User: What is the target, and where is the site?

Reply: It is a MoaD family protein from Acetomicrobium, possibly just one domain of it. The site spans a face of its sheet, neighbouring loops, part of a helix and the C-terminal tail. All structures and outcomes here are computed predictions about the interface, not measurements.

User: The target sequence is: MIVRFYASLRDVTGTKEARIAGCKTVGELLKRMCDKYGKAFEDLLLRDGSLIVGVMVLVNGTHIAHLQGLDTPLSDDCVVDVFPPVAGG

The starting design, an 89-residue minibinder, is: SSELLQELKENLTEALSNLKVSRKLRKKRREIKEEIDEVVKNGEDPDKIIRVFSKAADLIAEFEGDEEALKAFKKAVKNFIEYDASLDQ

In silico complex, binder last:
Amino acid sequence: MIVRFYASLRDVTGTKEARIAGCKTVGELLKRMCDKYGKAFEDLLLRDGSLIVGVMVLVNGTHIAHLQGLDTPLSDDCVVDVFPPVAGG
Amino acid sequence: SSELLQELKENLTEALSNLKVSRKLRKKRREIKEEIDEVVKNGEDPDKIIRVFSKAADLIAEFEGDEEALKAFKKAVKNFIEYDASLDQ
């Protein structure tokens, strides 16, 4: 699958997108990305094992909050977009 | 381009307008709509657009199964992805 990064995630990952395969759920994808990109990536997305308020994860353009959250199933032909929380107001 | 931002504004506003919100939530919806307009009018800061998308997504998530709102939100996401890609020039 293709994972696209936005805002500060581009700085932390050094890229706008990555190709990742073999993840069965969004939760598994996030764990693998945290392992790959380190604590700075994890700290932008997770607190106490849960997504930080304001994080958006889209699967084929649909927010996982409108799907099955971290249990949302993935396949290698999915496109995932990841947005960190943005401070302000 | 300003055309993508205008389409983004229209689609995101439509997503929110399709929600059958309670009297209490009408103020929250109105405030998000005003923020959408302000972000598009005053500048094209991708971070501020992401922030307003997150607020809209959270409100829409409170109304599970509203297919019209989800459809319009997905169109607005497509507009943003295209807009953000255009900033690589």
């Amino acid at each position: 699958m293709i994972v696209r990064f936005y805002a500060s995630l581009r700085d932390v990952t050094g890229t706008k997108e990555a190709r990742i395969a073999g993840c069965k759920t969004v939760g598994e994808l996030l764990k693998r990305m945290c392992d790959k990109y380190g604590k700075a990536f994890e700290d932008l997305l997770l607190r106490d094992g849960s997504l930080i308020v304001g994080v958006m994860v889209l699967v084929n353009g649909t927010h996982i909050a409108h799907l099955q959250g971290l249990d949302t199933p993935l396949s290698d032909d999915c496109v995932v977009d990841v947005f960190p929380p943005v401070a302000g107001g | 381009s300003s055309e993508l931002l205008q389409e983004l504004k229209e689609n995101l506003t439509e997503a929110l307008s399709n929600l059958k919100v309670s009297r209490k939530l009408r103020k929250k919806r109105r405030e998000i709509k005003e923020e959408i307009d302000e972000v598009v009018k005053n500048g094209e800061d991708p971070d501020k657009i992401i922030r307003v998308f997150s607020k809209a997504a959270d409100l829409i998530a409170e109304f599970e199964g509203d297919e019209e709102a989800l459809k319009a939100f997905k169109k607005a996401v497509k507009n943003f992805i295209e807009y953000d890609a255009s900033l690589d020039q």

Would F53L+L70V likely compromise the binder's hold on the target?

Reply: Unlikely; the hold is predicted to tighten, so this candidate becomes the running best. Both side chains shrink but keep their partners: binder 53, on helix 3, against target M56, and binder 70, on helix 4, against target H66. Binder K74 gains a hydrogen bond to target T62, while those to the backbone of target G54 and G88 disappear. Neither mutation can be credited alone.

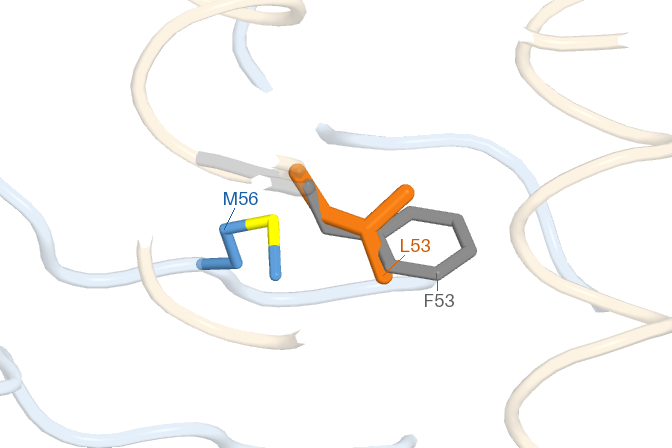
F53L beside target M56, with the old side chain gray, the new one orange and target residues blue. The close-ups each come from a single predicted structure, whose polar contacts are dashed; some don't hold up in repeat predictions, and the text doesn't count them.

User: Is binding worse or better with F80W?

Reply: Much worse, as predicted, with no reliable placement of the binder. Its F80, on helix 4, rests against target Y6 and F83, and the larger indole may not fit that aromatic patch.

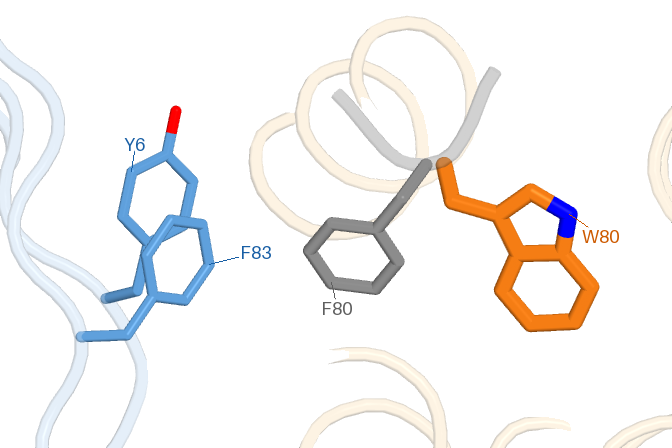
F80W with target Y6 and F83.

User: Is binding impaired by F73M+D84G?

Reply: Yes, predicted binding is badly impaired. On binder helix 4, methionine only grazes target H66, where phenylalanine sat against it. Glycine gives up D84's contact with target Y6 and salt bridge to R10, and may also loosen the helix.

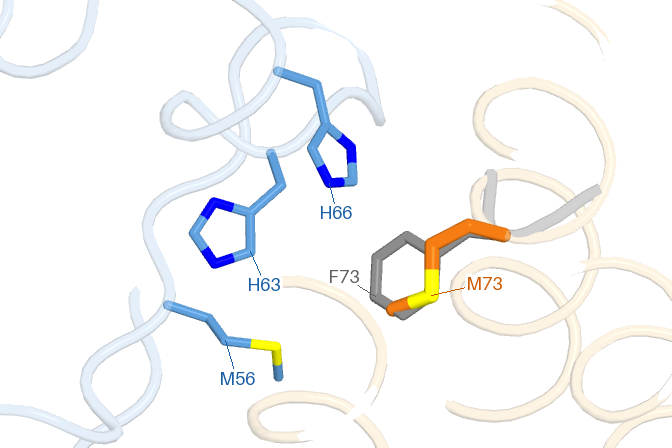
F73M near target M56, H63 and H66.

User: Where does V70H stand relative to the running best?

Reply: About level in the predictions, so it is not kept. Histidine retains valine's contact with target H66 and adds a hydrogen bond, but binder A57 and I60 lose their contacts with that loop. Gains and losses may cancel.

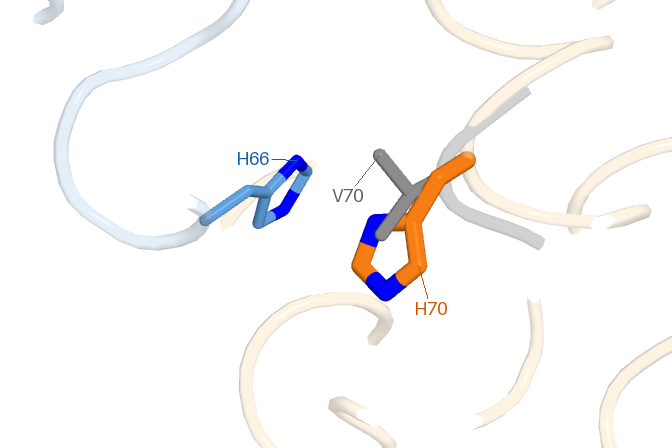
V70H beside target H66.

User: Does S54L+K74T favour or disfavour binding?

Reply: It strongly disfavours predicted binding, leaving no dependable complex. Binder S54 lies close against target G54 and M56, where leucine could crowd the backbone. Threonine may be too short to replace binder K74's contact with target G61 and hydrogen bond to T62.

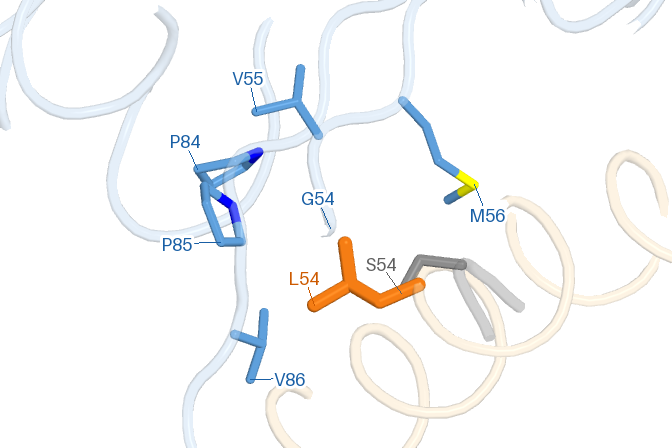
S54L overlaid on the earlier pose, near target G54, M56 and V86.

User: Is binding preserved, improved or reduced following R51P+A57E+D88E?

Reply: Sharply reduced in the prediction, and the docking is uncertain. Binder R51 lay along the target's tail, A57 against target H63, and D88 formed a salt bridge with target K16. Proline could disrupt helix 3 and glutamate could crowd H63, but their effects are not separated.

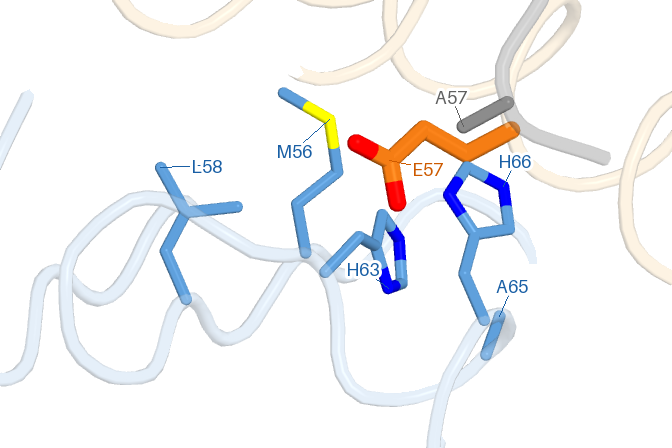
A57E overlaid on the earlier pose, near target M56, H63 and H66.

User: Would I50A+V70K+K74R likely weaken the hold?

Reply: Yes, it is predicted to weaken greatly. Alanine at binder 50 still meets target F83 but no longer V86. Lysine at 70 hardly reaches target H66, and arginine at 74 touches target T62 without the hydrogen bond. The fit seems to loosen along both helices.

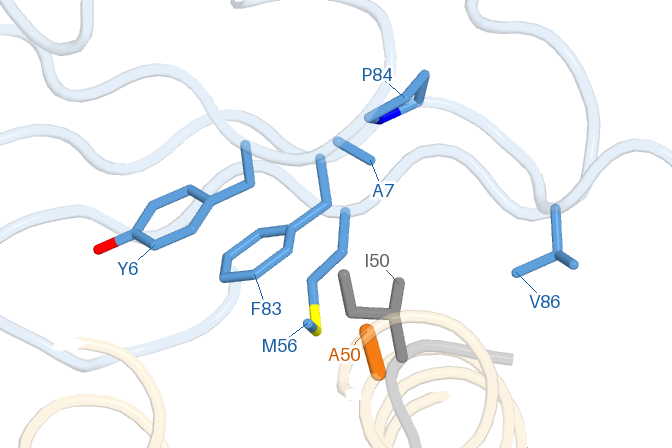
I50A near target M56, F83 and V86.

User: Is binding worse or better with S54A+F73Y+D88E?

Reply: Neither; predicted binding is about unchanged, and the running best stays. Alanine keeps serine's contacts with target G54 and M56, suggesting that smallness suffices there. Tyrosine reaches target H63 as well as H66, while glutamate loses the salt bridge to target K16.

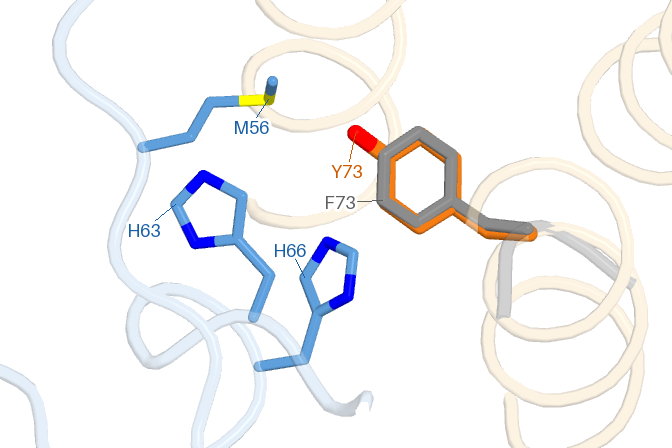
F73Y near target M56, H63 and H66.

User: Is binding impaired by E7N+D58I+F63Q?

Reply: Not at all; predicted binding is enhanced, and all three are carried forward. Binder positions 7, on helix 1, and 63, on helix 3, stay off the interface, while 58 only skims target V53 and G54 before and after. Binder S54 regains its hydrogen bond to the backbone of target G54, but other contacts go, so the gain has no clear explanation.

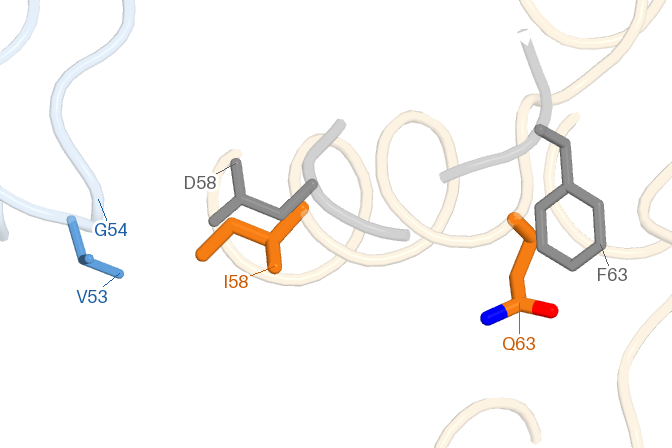
D58I and F63Q, with target V53 and G54.

User: Where does F80L+D84S+D88R stand against the running best?

Reply: Far behind in the predictions, with no trustworthy binding mode. The binder loses its ring against target Y6 and F83, along with the acids paired with target R10 and K16. Arginine near those positive residues could add repulsion.

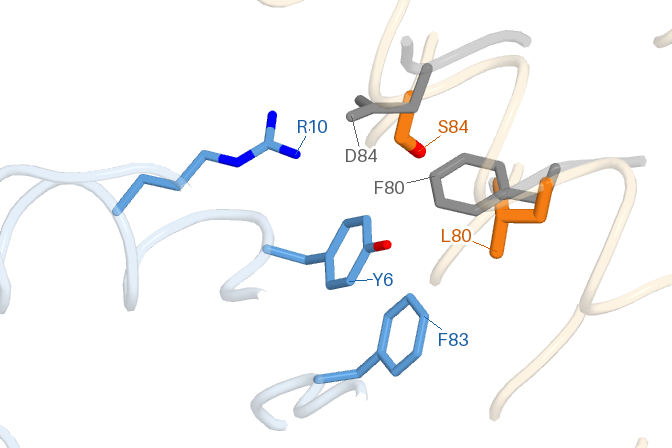
F80L and D84S overlaid on the earlier pose, with target Y6, R10 and F83.

User: Does V70E+K74R+D84E favour or disfavour binding?

Reply: It heavily disfavours predicted binding. Yet binder 70 still meets target H66, 74 still bonds to target T62, and 84 keeps target Y6 and R10. Position 74 does lose a hydrogen bond to the backbone of target N60, but the contacts hardly explain so large a drop.

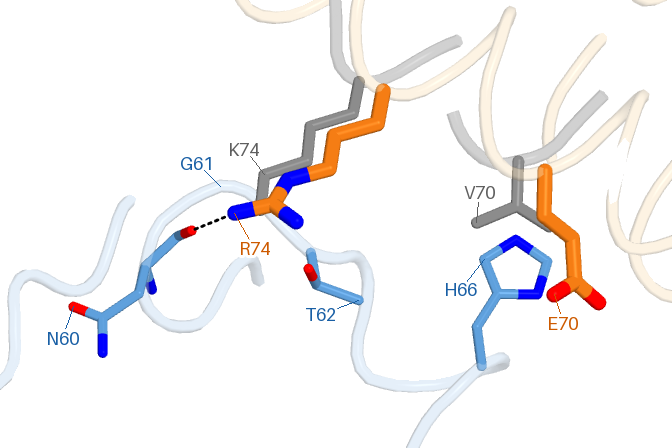
K74R and V70E near target N60, G61, T62 and H66.

User: Is binding preserved, improved or reduced following D84I?

Reply: Greatly reduced, by prediction, and the binder finds no clear position. Aspartate touched target Y6 and paired with R10. A branched, nonpolar side chain probably suits that charged neighbour poorly.

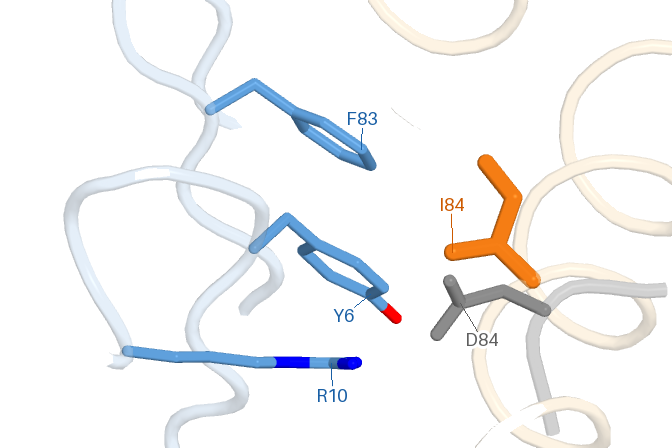
D84I near target Y6, R10 and F83.

User: Would D84Q likely compromise the hold?

Reply: Unlikely; the modelled hold tightens, making this the running best. Glutamine rests against target Y6 and R10 without aspartate's salt bridge. Binder D88 now pairs with R10 as well as target K16, and binder D47 meets target A7. A neutral polar residue may leave R10 free for D88.

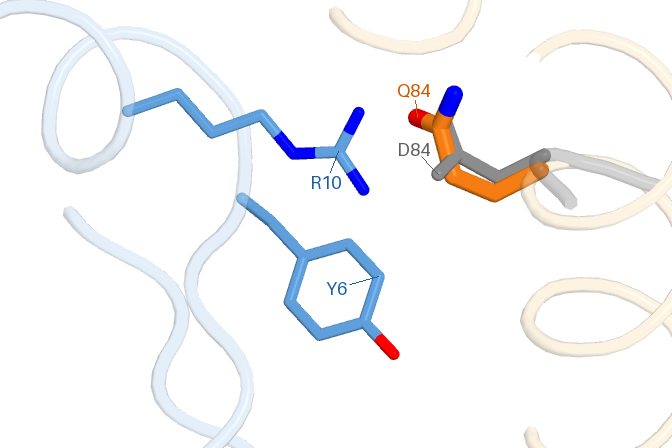
D84Q with target Y6 and R10.

User: Is binding worse or better with D88L?

Reply: Predicted to be far worse, with no convincing complex. Leucine cannot form binder D88's salt bridges to target R10 and K16, which suggests that this end of helix 4 needs negative charge.

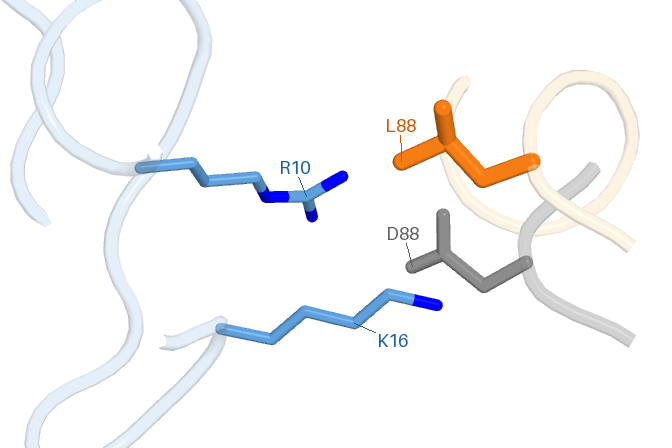
D88L beside target R10 and K16.

User: Is binding impaired by L53F+I58L+V77I?

Reply: Yes, severely in the prediction, which cannot settle on an arrangement. Binder L53 lay against target M56, I58 at the rim, and V77 against target L58. Extra bulk at 53 and 77 may crowd the sheet, though the starting design accommodated F53.

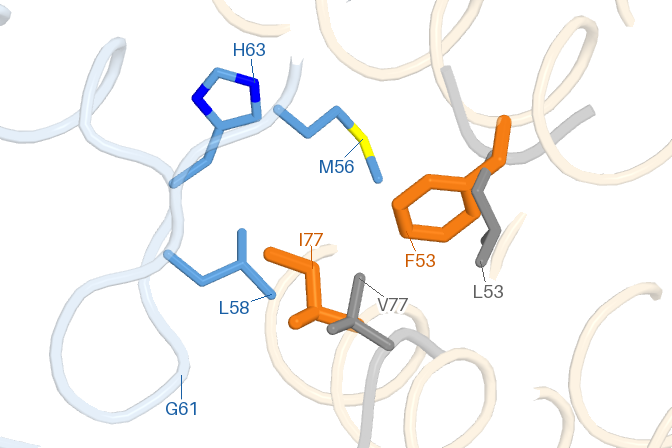
L53F and V77I near target M56, L58, G61 and H63.

User: Where does V70S+F80L+I81W stand against the running best?

Reply: It is predicted to fall far behind, and the binder shifts. Serine loses target H66, and leucine keeps target Y6 but not F83. Where isoleucine only brushed the sheet, tryptophan contacts target R4, Y6, K16 and E17. Those additions apparently cannot offset the losses, which include hydrogen bonds to target G54 and T62.

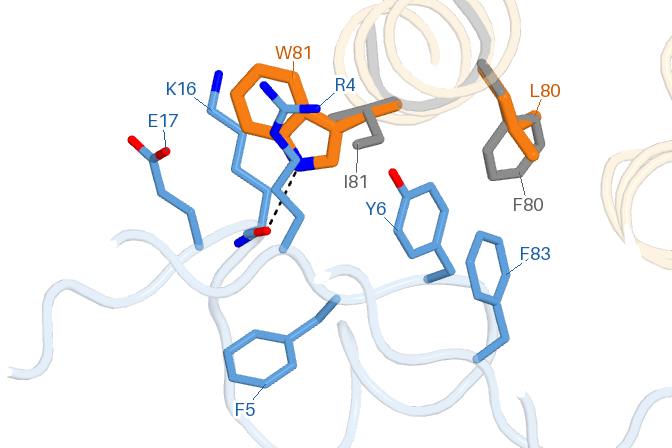
I81W and F80L near target R4, Y6, K16 and F83, with the old binder overlaid on the new pose.

User: Does L53Q favour or disfavour binding?

Reply: It strongly disfavours predicted binding, and no reliable docking emerges. Binder L53 covered target M56, and a polar amide is probably a poor partner for that greasy side chain.

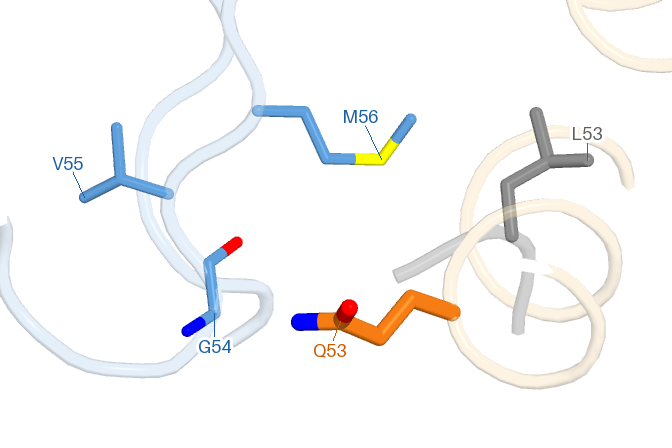
L53Q near target G54, V55 and M56.

User: Is binding preserved, improved or reduced following L53A+A61V+F80Q?

Reply: Much reduced in the prediction, with the binder's placement unresolved. Alanine offers target M56 less surface than leucine, and glutamine replaces the ring against target Y6 and F83, so both hydrophobic patches probably suffer. Binder A61 was only just in reach of target A65 and H66.

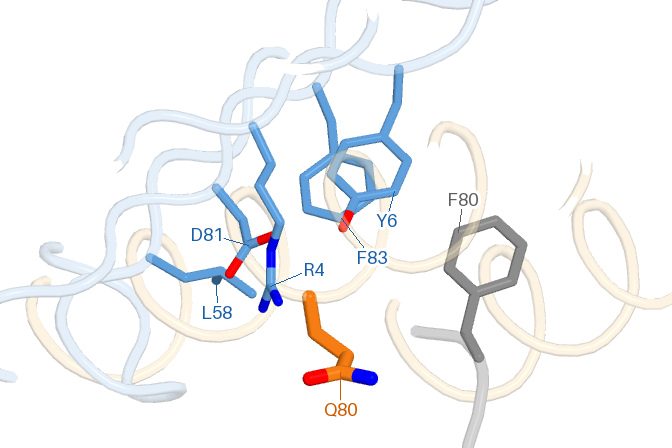
F80Q overlaid on the earlier pose, near target Y6, L58 and F83.

User: Would L53A+K74M+I81E likely compromise the hold?

Reply: Yes, the predicted loss is large, leaving no credible complex. Binder 53 again shrinks beside target M56, methionine cannot replace lysine's hydrogen bond to target T62, and glutamate puts an acid near target D81, which isoleucine only brushed. Any of these could contribute.

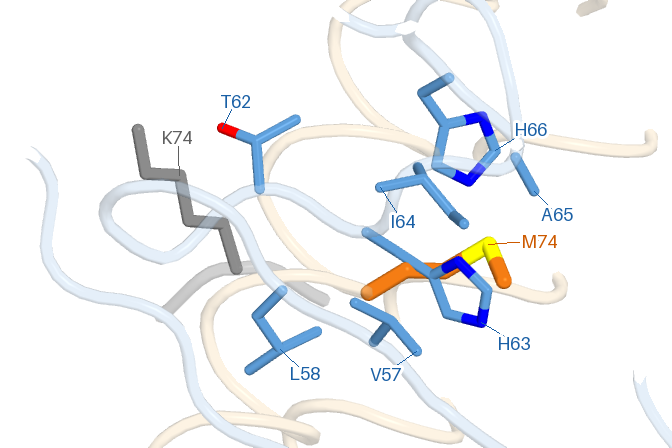
K74M overlaid on the earlier pose, near target L58, T62 and H63.

User: Which design is best overall?

Reply: The one carrying E7N+F53L+D58I+F63Q+L70V+D84Q, predicted to bind far better than the start.

Its sequence is: SSELLQNLKENLTEALSNLKVSRKLRKKRREIKEEIDEVVKNGEDPDKIIRVLSKAAILIAEQEGDEEAVKAFKKAVKNFIEYQASLDQ

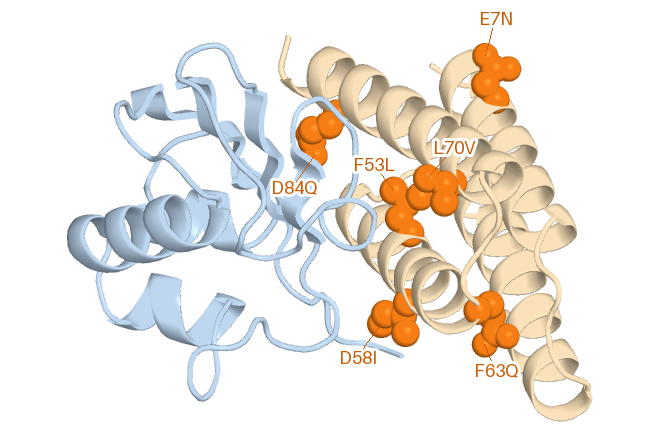
The final complex, with the target pale blue, the binder pale orange and side chains that differ from the start as orange spheres.

User: What does this target want from a binder?

Reply: The predictions favour a hydrophobic centre on binder helices 3 and 4: leucine at 53 against target M56, phenylalanine at 80 against target Y6 and F83, isoleucine at 50 against target F83 and V86, and valine at 77 against target L58.

Around it, they favour a small residue at binder 54, valine or histidine at 70 beside target H66, lysine at 74 for target T62, and arginine at 51 along the target's tail. Glutamine at 84 with aspartate at 88 suits target Y6, R10 and K16.

The clearest things to avoid are glutamine at binder 53, tryptophan at 80, isoleucine at 84 and leucine at 88, each predicted to be very costly alone. The preferences at 50, 51, 54, 74 and 77 are less certain, because those positions change only alongside other mutations.